# Design review of an antibody Fv against phosphoribosyl-AMP cyclohydrolase

Target, bacterial phosphoribosyl-AMP cyclohydrolase: MTTDPIEPKCREQGSEFLPKFDSNGLLSAVVTHAETAEVLMVAFMDREALDATIASGEAHFHSRSRGRLWKKGESSGHVLKVAEIGVDCDQDALVLRCHPQGPTCHTGAASCFYRRLEDGSLHRV

Starting Fv, with heavy (H:) and light (L:) chains each numbered sequentially: VH: EVQLVQSGAEVKKPGSSVKVSCKASGGNSSIGVVSWVRQAPGQGLEWMGVIILLLDTTNYAQKFQGRVTITADESTSTAYMELSSLRSEDTAVYYCARLFDEPWYFDSWGQGTLVTVSS VL: NFMLTQPHSVSESPGKTVTISCTRSSGSITSSDVQWYQQRPGSAPTTVIYEDSNRPSGVPDRFSGSIDSSSNSASLTISGLKTEDEADYYCQSDEIKTDIIVFGGGTKLTVL

The predicted pose of the binder on its target:
């Protein structure tokens, strides 16, 4: 059973937090810098990751490749401290406004968006 | 910078057990995800198992299943590997190594602990 | 599980280029990332390549990693060989769904 029984009006017009997960049990989470609004990374959350993020105030995600929970910065210490959770209009995506405690990207970059598509090729920014 | 500091060398008799410690200190001292890897004299690296603290799970290489136990104590930032029923072929340097949270690769290695099993 | 096969040893002169192969026995080499570690005698390993081709900070750009899906293999290439590059080199990958980690058998690089 993958059908969502909640009517769109309840999510779009009400005040209740009713996150809408896709058929794989996931929703998108966009991480932005709380002060600059720079997009830092995009990842996915299932219910477990969302609940862990809310409970701890530090971003957790669902690894699609490993099929399990992971916490950003658990080993590195570069956690994403959540200042605000924005919810899109139909509640199927979130914006996590965060104070990063170090580089967000594993490459050492502040943002995972360190390349731009230009003329069919990727160039570092 | 985080450092993984292991307990000192040990000499053991066949049939006994050894427990090696691995303490994270400095920078981020979280255990997180730690593997144990051994290396017999003149041989290659052999993965033994991993503990994933967030999930409270362990996974062991089949060769060591039933003989190895990997644990961790978050309050002391220390991981442990215990290997039982020791034999002479268990003589090796035992390394702990921390996995980076994403992507998974070993970002820090302990200095190694020599365990010698002799009769 | 799968195995990663490396040549036992390679040698080459200073200033030359060497390539160390790492062939996966079953499943695709592209199904998970490949790492490369350098181990000098008496020392713990250190990472020289992660995620197939990325270098950690401090690793010279003469170290490069690549994947050849047609031969189901990864390669570590070291150009401009220096005597300090003499070491054992290990490839590593993992079975992602089970979190099982696999090392190659290792390659002894001699710089003559």
């Amino acid at each position: 059973m993958t059908t969502d029984p909640i009517e769109p009006k309840c999510r779009e017009q009400g005040s209740e937090f009713l996150p809408k997960f896709d058929s794989n049990g996931l929703l998108s989470a966009v991480v932005t810098h709380a002060e600059t609004a720079e997009v830092l990374m995009v990842a996915f959350m299932d219910r477990e990751a969302l609940d862990a993020t809310i409970a701890s105030g530090e971003a957790h995600f669902h690894s699609r490749s490993r099929g399990r929970l992971w916490k950003k910065g658990e080993s590195s210490g570069h956690v994403l401290k959540v200042a605000e959770i924005g919810v899109d209009c139909d509640q199927d995506a979130l914006v996590l406004r965060c104070h990063p405690q170090g580089p967000t990207c594993h490459t050492g970059a502040a943002s995972c968006f360190y390349r731009r598509l230009e003329d069919g090729s990727l160039h570092r920014v | 910078e985080v450092q993984l500091v292991q307990s000192g060398a040990e000499v053991k008799k066949p049939g006994s057990s050894v427990k090696v410690s691995c303490k994270a200190s400095g920078g981020n001292s979280s255990i997180g995800v730690v593997s144990w890897v051994r290396q017999a004299p003149g041989q290659g690296l052999e993965w033994m198992g991993v503990i994933i603290l967030l999930l409270d799970t362990t996974n062991y290489a089949q060769k060591f299943q039933g003989r190895v136990t990997i644990t961790a104590d978050e309050s002391t930032s220390t991981a442990y590997m215990e290997l039982s029923s020791l034999r002479s072929e268990d003589t090796a340097v035992y390394y702990c190594a921390r996995l980076f949270d994403e992507p998974w690769y070993f970002d820090s290695w302990g200095q190694g602990t020599l365990v010698t099993v002799s009769s | 599980n799968f195995m990663l096969t490396q040549p036992h040893s390679v040698s080459e002169s200073p200033g030359k280029t060497v390539t160390i192969s790492c062939t996966r026995s079953s499943g695709s080499i592209t199904s998970s990332d490949v790492q490369w570690y350098q181990q000098r005698p008496g020392s713990a390993p250190t990472t020289v390549i992660y995620e197939d081709s990325n270098r950690p900070s401090g690793v010279p750009d003469r170290f490069s990693g690549s994947i050849d899906s047609s031969s189901n293999s990864a390669s570590l290439t070291i150009s401009g060989l220096k005597t300090e590059d003499e070491a054992d080199y290990y490839c590593q990958s993992d079975e992602i769904k089970t979190d099982i980690i696999v090392f190659g058998g290792g390659t002894k690089l001699t710089v003559l």

All structures and binding effects described here were predicted rather than measured, and experiments might show otherwise.

## CDR-H3 and CDR-L3

The first variant changed H:Trp104 to Asp in CDR-H3, where the indole had rested against the target's Arg66. It was predicted to bind more weakly, and the starting design remained the incumbent. No reliable bound structure emerged, but the result suggested that a negative charge could not replace a broad aromatic face beside this arginine.

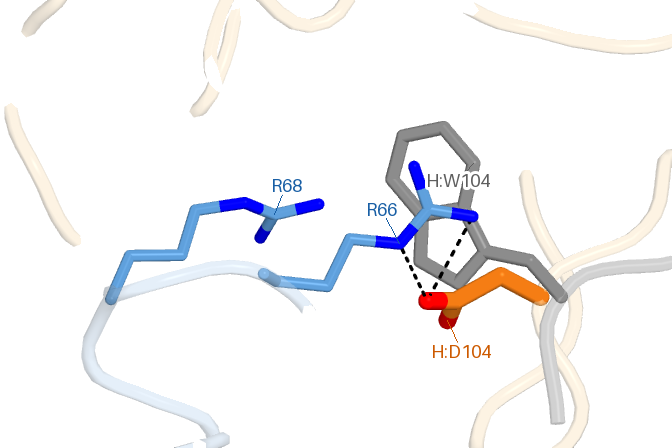
H:Trp104 to Asp near target Arg66 and Arg68, with the old side chain in gray, the new one in orange and target residues in blue. Throughout, dashed lines are the polar contacts of just the one model drawn; the description keeps to bonds found in a majority of the models.

H:Arg98 to Asn shortened a CDR-H3 side chain that had lain against target Ser75 and hydrogen-bonded to its backbone. Computed binding went down. The asparagine only grazed Ser75, and H:Asn28 lost its contacts with target Ser75 and Ser76. Arginine's reach probably helped hold this target loop against both heavy-chain loops.

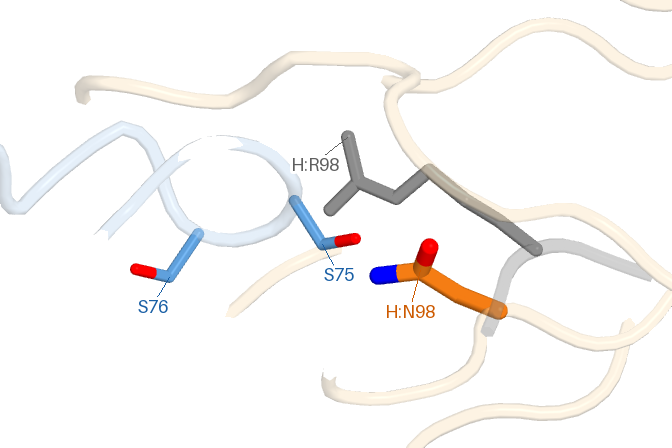
H:Arg98 to Asn beside target Ser75 and Ser76.

One variant combined H:Phe100 to Ser with L:Ile96 to Phe. The CDR-H3 phenylalanine had contacted target Ser76 and His106, while the CDR-L3 isoleucine had met target Arg66 through packing and a hydrogen bond from its own backbone. Predicted binding was about the same, so neither mutation was kept. H:Ser100 brushed target Ser75, L:Phe96 lay against Ser65, and L:Glu51 let go of His106. New contacts, including a salt bridge from H:Glu102 to target Lys72, may have offset the losses.

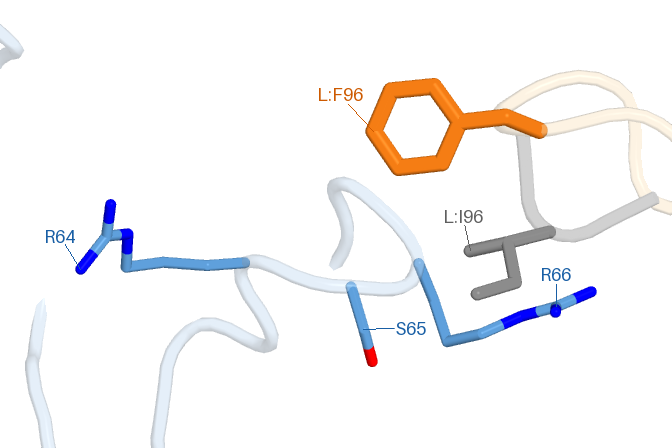
L:Ile96 to Phe beside target Arg64, Ser65 and Arg66.

In CDR-L3, L:Asp99 to Leu replaced a carboxylate that had formed salt bridges with target Arg66 and Arg68. The mutation was computed to be strongly unfavorable. The complex could not be modelled with confidence; most likely, a hydrocarbon side chain left the neighboring arginines without an important countercharge.

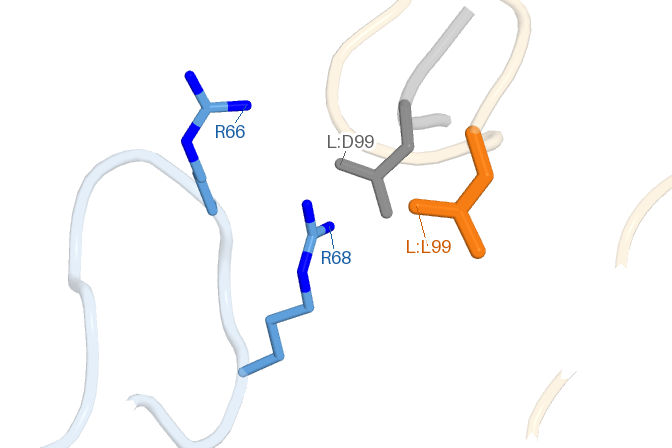
L:Asp99 to Leu near target Arg66 and Arg68.

## Around target Trp70, His106 and Arg66

H:Leu54 to Tyr enlarged a CDR-H2 residue that had sat on the target strand at Leu69 and Trp70. The variant was expected to be a weaker binder. Tyrosine kept those contacts, reached target Lys71 and Glu74, and hydrogen-bonded to Arg68 and the Leu69 backbone. These added contacts did not explain the result, though the rigid ring may have fitted less comfortably than leucine.

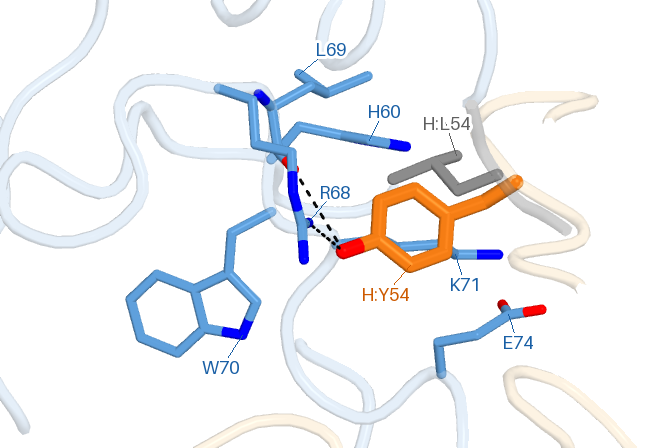
H:Leu54 to Tyr among target Arg68, Leu69, Trp70, Lys71 and Glu74.

H:Pro103 to Ser altered a CDR-H3 residue that had leaned on target His106. Computed binding went up, and this variant became the incumbent. Serine itself hardly reached His106, but H:Val33 gained contact with target Glu74, and H:Asp101 exchanged its hydrogen bond to the Gly73 backbone for bonds to the Glu74 and Ser75 backbone. Releasing proline's constraint probably let CDR-H3 settle against that target loop.

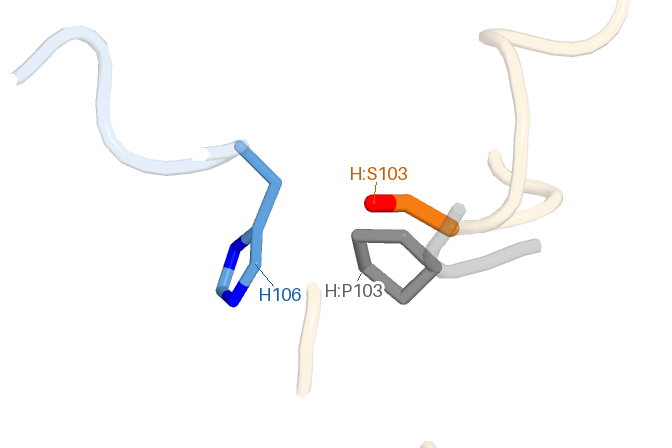
H:Pro103 to Ser beside target His106.

L:Asp94 to Glu lengthened a CDR-L3 side chain that had been salt-bridged to target Arg66. It was predicted to improve binding and was carried forward. Glutamate made the same salt bridge, so the contacts alone gave no explanation; the extra methylene may have allowed a more relaxed geometry.

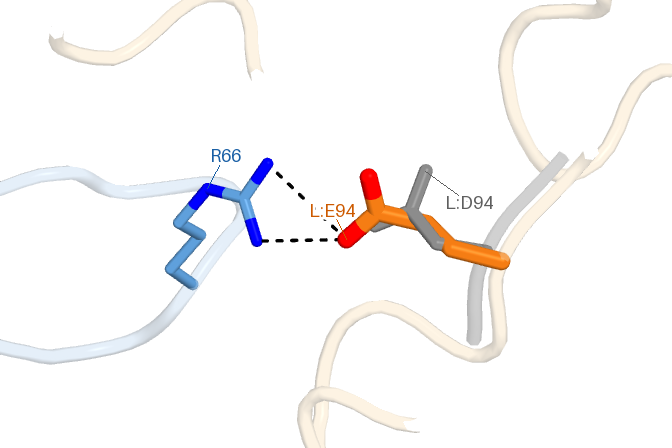
L:Asp94 to Glu beside target Arg66.

H:Ser103 to Pro restored the starting residue where serine had only skimmed target Arg66 and His106. This variant was predicted to bind more weakly than the incumbent, so serine stayed. Proline again pressed against His106, and H:Glu102 gained a salt bridge to Arg66, but H:Asn28 and H:Val33 lost contacts along target Glu74 to Ser76. The seating of that loop seemed to matter more than proline's own packing.

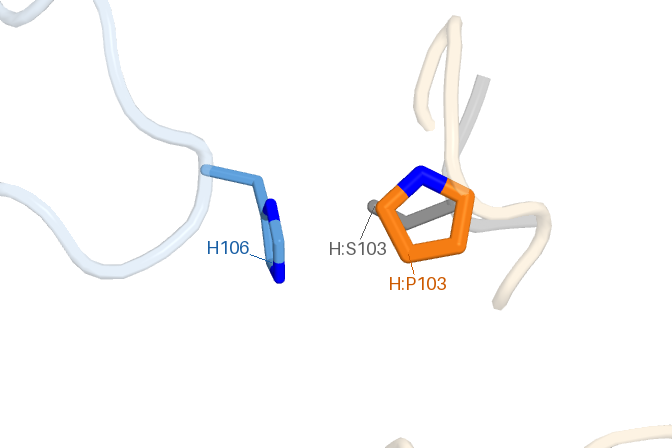
H:Ser103 to Pro beside target His106.

## The target's Arg68 strand and nearby loops

H:Leu55 to Asp was paired with H:Tyr105 to Asn. The CDR-H2 leucine had covered target Arg68 and Leu69, whereas the CDR-H3 tyrosine had made only glancing contact with His106. Computed binding went down sharply. H:Asp55 scarcely met Arg68, H:Asn105 had no stable target contact, and H:Asn28 and H:Val33 lost contacts along target Glu74 to Ser76. Lost hydrophobic packing was a plausible cause, but the tyrosine might also have supported CDR-H3, and the effects could not be separated.

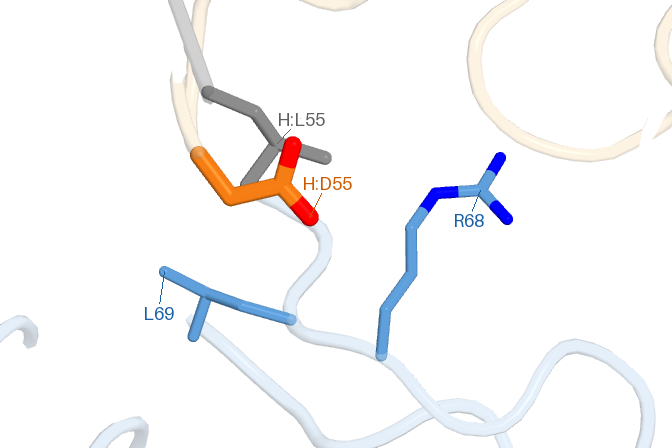
H:Leu55 to Asp beside target Arg68 and Leu69.

Another variant joined H:Phe100 to Tyr with L:Ile96 to Lys. The phenylalanine had rested on target Ser76 and His106, and the isoleucine on Arg66. Together the mutations were computed to be favorable, and both entered the incumbent. H:Tyr100 preserved the ring contacts and added a hydrogen bond to target His78, while H:Asp101 gained a salt bridge to Lys72. L:Lys96 lay against target Ser65 and Arg66, close to the arginine's like charge. The new polar contacts may have outweighed that repulsion, although neither mutation could be credited alone.

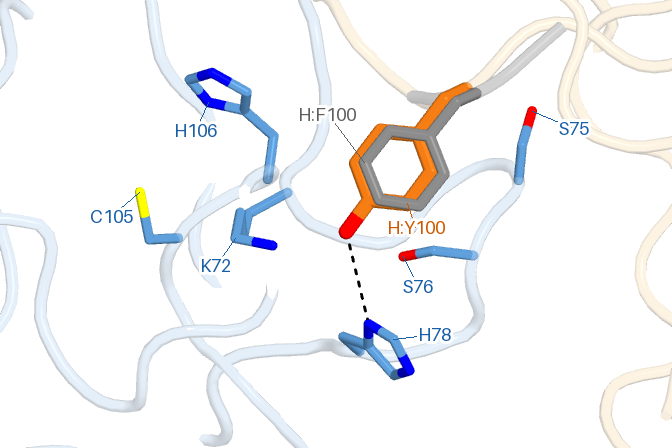
H:Phe100 to Tyr among target Lys72, Ser76, His78 and His106.

H:Ile52 to Asp placed a charge at a CDR-H2 position that had only light contact with target Arg68 and Glu74. The mutation was predicted to impair binding severely, and no dependable structure of the complex was obtained. Such sparse contacts did not account for so large an effect. Isoleucine may have braced its own loop, or aspartate may have been repelled by Glu74.

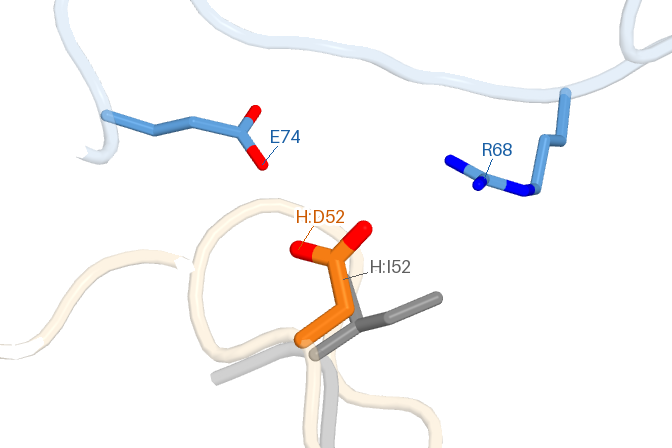
H:Ile52 to Asp near target Arg68 and Glu74, with the variant overlaid on the incumbent's pose.

In CDR-H1, H:Asn28 to Tyr replaced a residue that had touched target Ser76 and hydrogen-bonded to its backbone. Computed binding was essentially unchanged, and asparagine was retained. Tyrosine gave up the hydrogen bond but spread across target Ser75, Ser76 and Gly77, apparently an even trade.

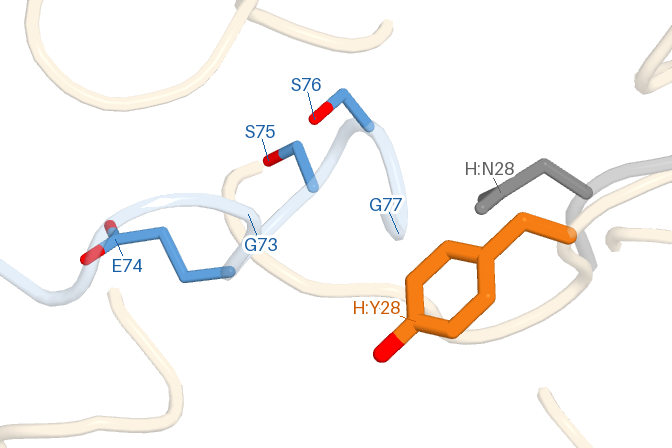
H:Asn28 to Tyr along the target loop from Gly73 to Gly77.

H:Tyr100 to Phe came with L:Lys96 to Glu. The tyrosine had bonded to target His78 while touching Ser76 and His106, and the lysine had adjoined Ser65 and Arg66. This combination was expected to be a weaker binder. H:Phe100 kept the packing without the His78 bond, L:Glu96 hydrogen-bonded to Ser65 but formed no salt bridge with Arg66, and H:Asp101 lost its bridge to target Lys72. The result fitted a useful role for the tyrosine hydroxyl, but again both positions had changed together.

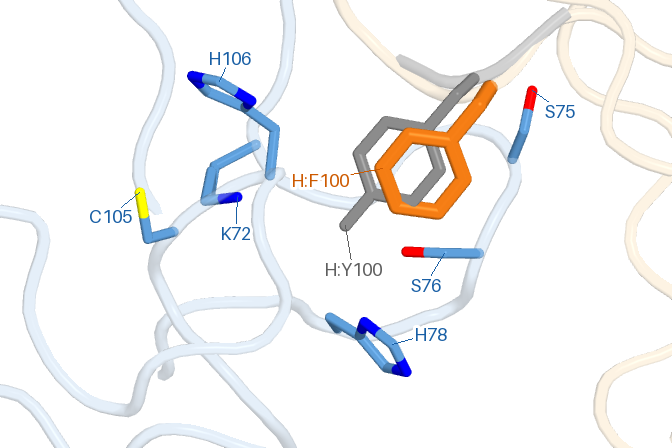
H:Tyr100 to Phe among target Lys72, Ser76, His78 and His106.

## The target's His106 edge and His60 patch

L:Tyr50 to Thr trimmed a framework residue on the fringe of target His106 and Thr107. Predicted binding stayed about level, and the incumbent stood. Threonine made no lasting target contact. H:Tyr105 gained a hydrogen bond to the His106 backbone, while H:Tyr100 lost its bond to target His78 and H:Leu54 its contact with His60. These shifts may have cancelled, and they suggested that the His78 bond was not indispensable.

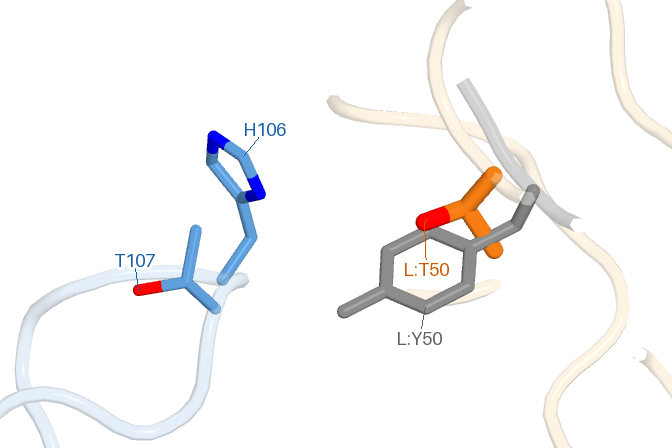
L:Tyr50 to Thr near target His106 and Thr107.

H:Leu54 to Phe was tested with L:Glu51 to Leu. In the incumbent, H:Leu54 had nestled among target His60, Leu69, Trp70 and Lys71, and the CDR-L2 glutamate had touched and hydrogen-bonded to His106. The pair was computed to be unfavorable. H:Phe54 traded His60 for target Glu74, L:Leu51 contacted His106 and Thr107, and the salt bridge from H:Asp101 to target Lys72 disappeared. The earlier tyrosine result made the ring at H:54 a likely cause, though this variant did not isolate it.

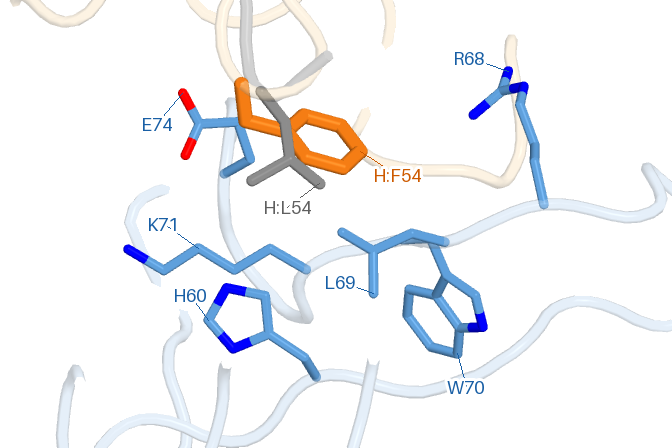
H:Leu54 to Phe among target His60, Leu69, Trp70, Lys71 and Glu74.

H:Leu54 to Lys put a positive charge where leucine had met that same patch of target His60, Leu69, Trp70 and Lys71. The variant was predicted to bind far more weakly. Lysine held only His60, to which it hydrogen-bonded, and H:Val33 and H:Asp101 lost contacts along target Lys72 to Glu74. A charged tip was probably ill suited to a largely nonpolar surface flanked by basic residues.

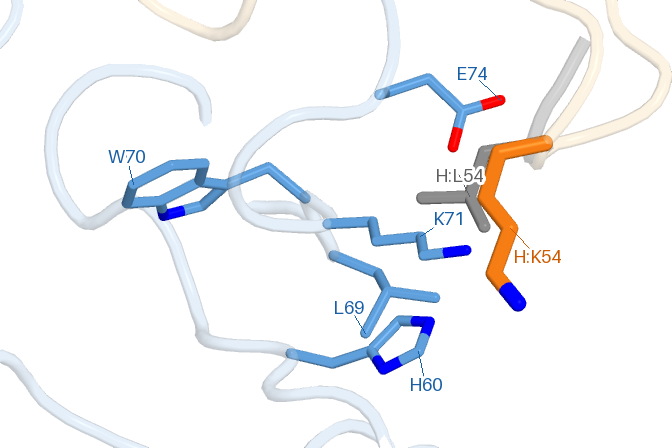
H:Leu54 to Lys among target His60, Leu69, Trp70, Lys71 and Glu74.

L:Glu51 to Ile exchanged the glutamate that had touched and hydrogen-bonded to target His106 for a branched hydrocarbon. Computed binding hardly moved, and the mutation was not adopted. Isoleucine stayed against His106 without the hydrogen bond, and H:Leu54 lost contact with target His60. The bond to His106 therefore seemed to contribute little on balance.

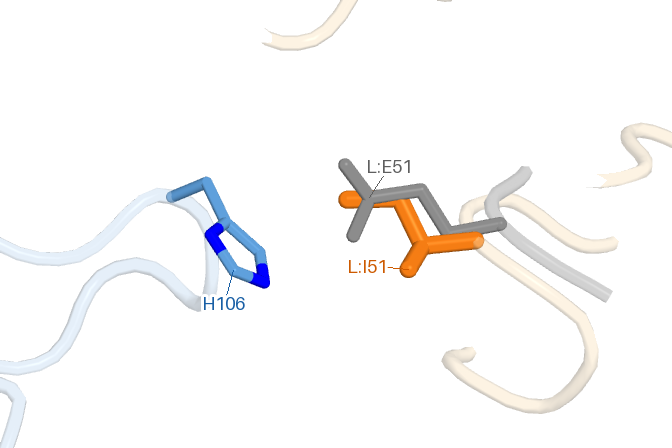
L:Glu51 to Ile beside target His106.

## The whole interface

The best design overall carried H:Phe100 to Tyr, H:Pro103 to Ser, L:Asp94 to Glu and L:Ile96 to Lys. It was predicted to bind far more tightly than the starting Fv, and its interface was modelled with confidence.

Final Fv: VH: EVQLVQSGAEVKKPGSSVKVSCKASGGNSSIGVVSWVRQAPGQGLEWMGVIILLLDTTNYAQKFQGRVTITADESTSTAYMELSSLRSEDTAVYYCARLYDESWYFDSWGQGTLVTVSS VL: NFMLTQPHSVSESPGKTVTISCTRSSGSITSSDVQWYQQRPGSAPTTVIYEDSNRPSGVPDRFSGSIDSSSNSASLTISGLKTEDEADYYCQSEEKKTDIIVFGGGTKLTVL

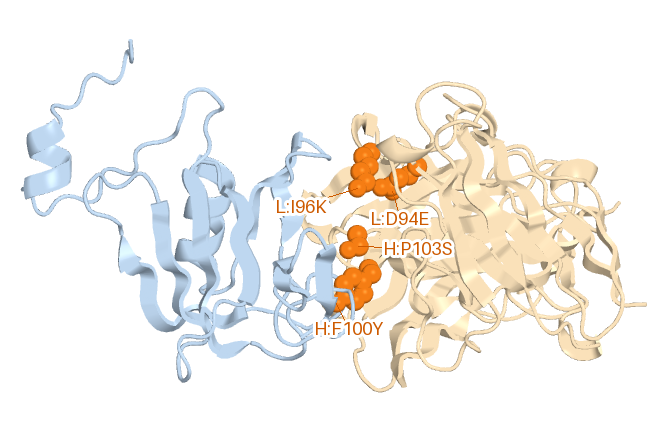
The final complex, with the target in pale blue, the binder in pale orange and side chains that differ from the start as orange spheres.

Around target Arg66 and Arg68, the predictions favored acidic side chains supported by aromatic packing: Asp at L:99, Glu over Asp at L:94, and Trp at H:104. Nearness to an arginine was not enough to justify an acid, since computed binding fell with Asp at H:104, at H:52 and, in a paired variant, at H:55. Along the target's Arg68 to Lys71 strand, they favored aliphatic residues at H:52, H:54 and H:55, and argued against aromatic rings and especially lysine at H:54.

For the target loop from Lys72 to His78, the predictions favored the long Arg at H:98 and Ser over Pro at H:103, with the unmutated H:Asp101 supplying much of the hydrogen bonding. Tyr at H:100 and Lys at L:96 were supported only as a pair. H:28, L:50 and L:51 each accepted a quite different side chain with little predicted change, making them the positions with the most apparent freedom.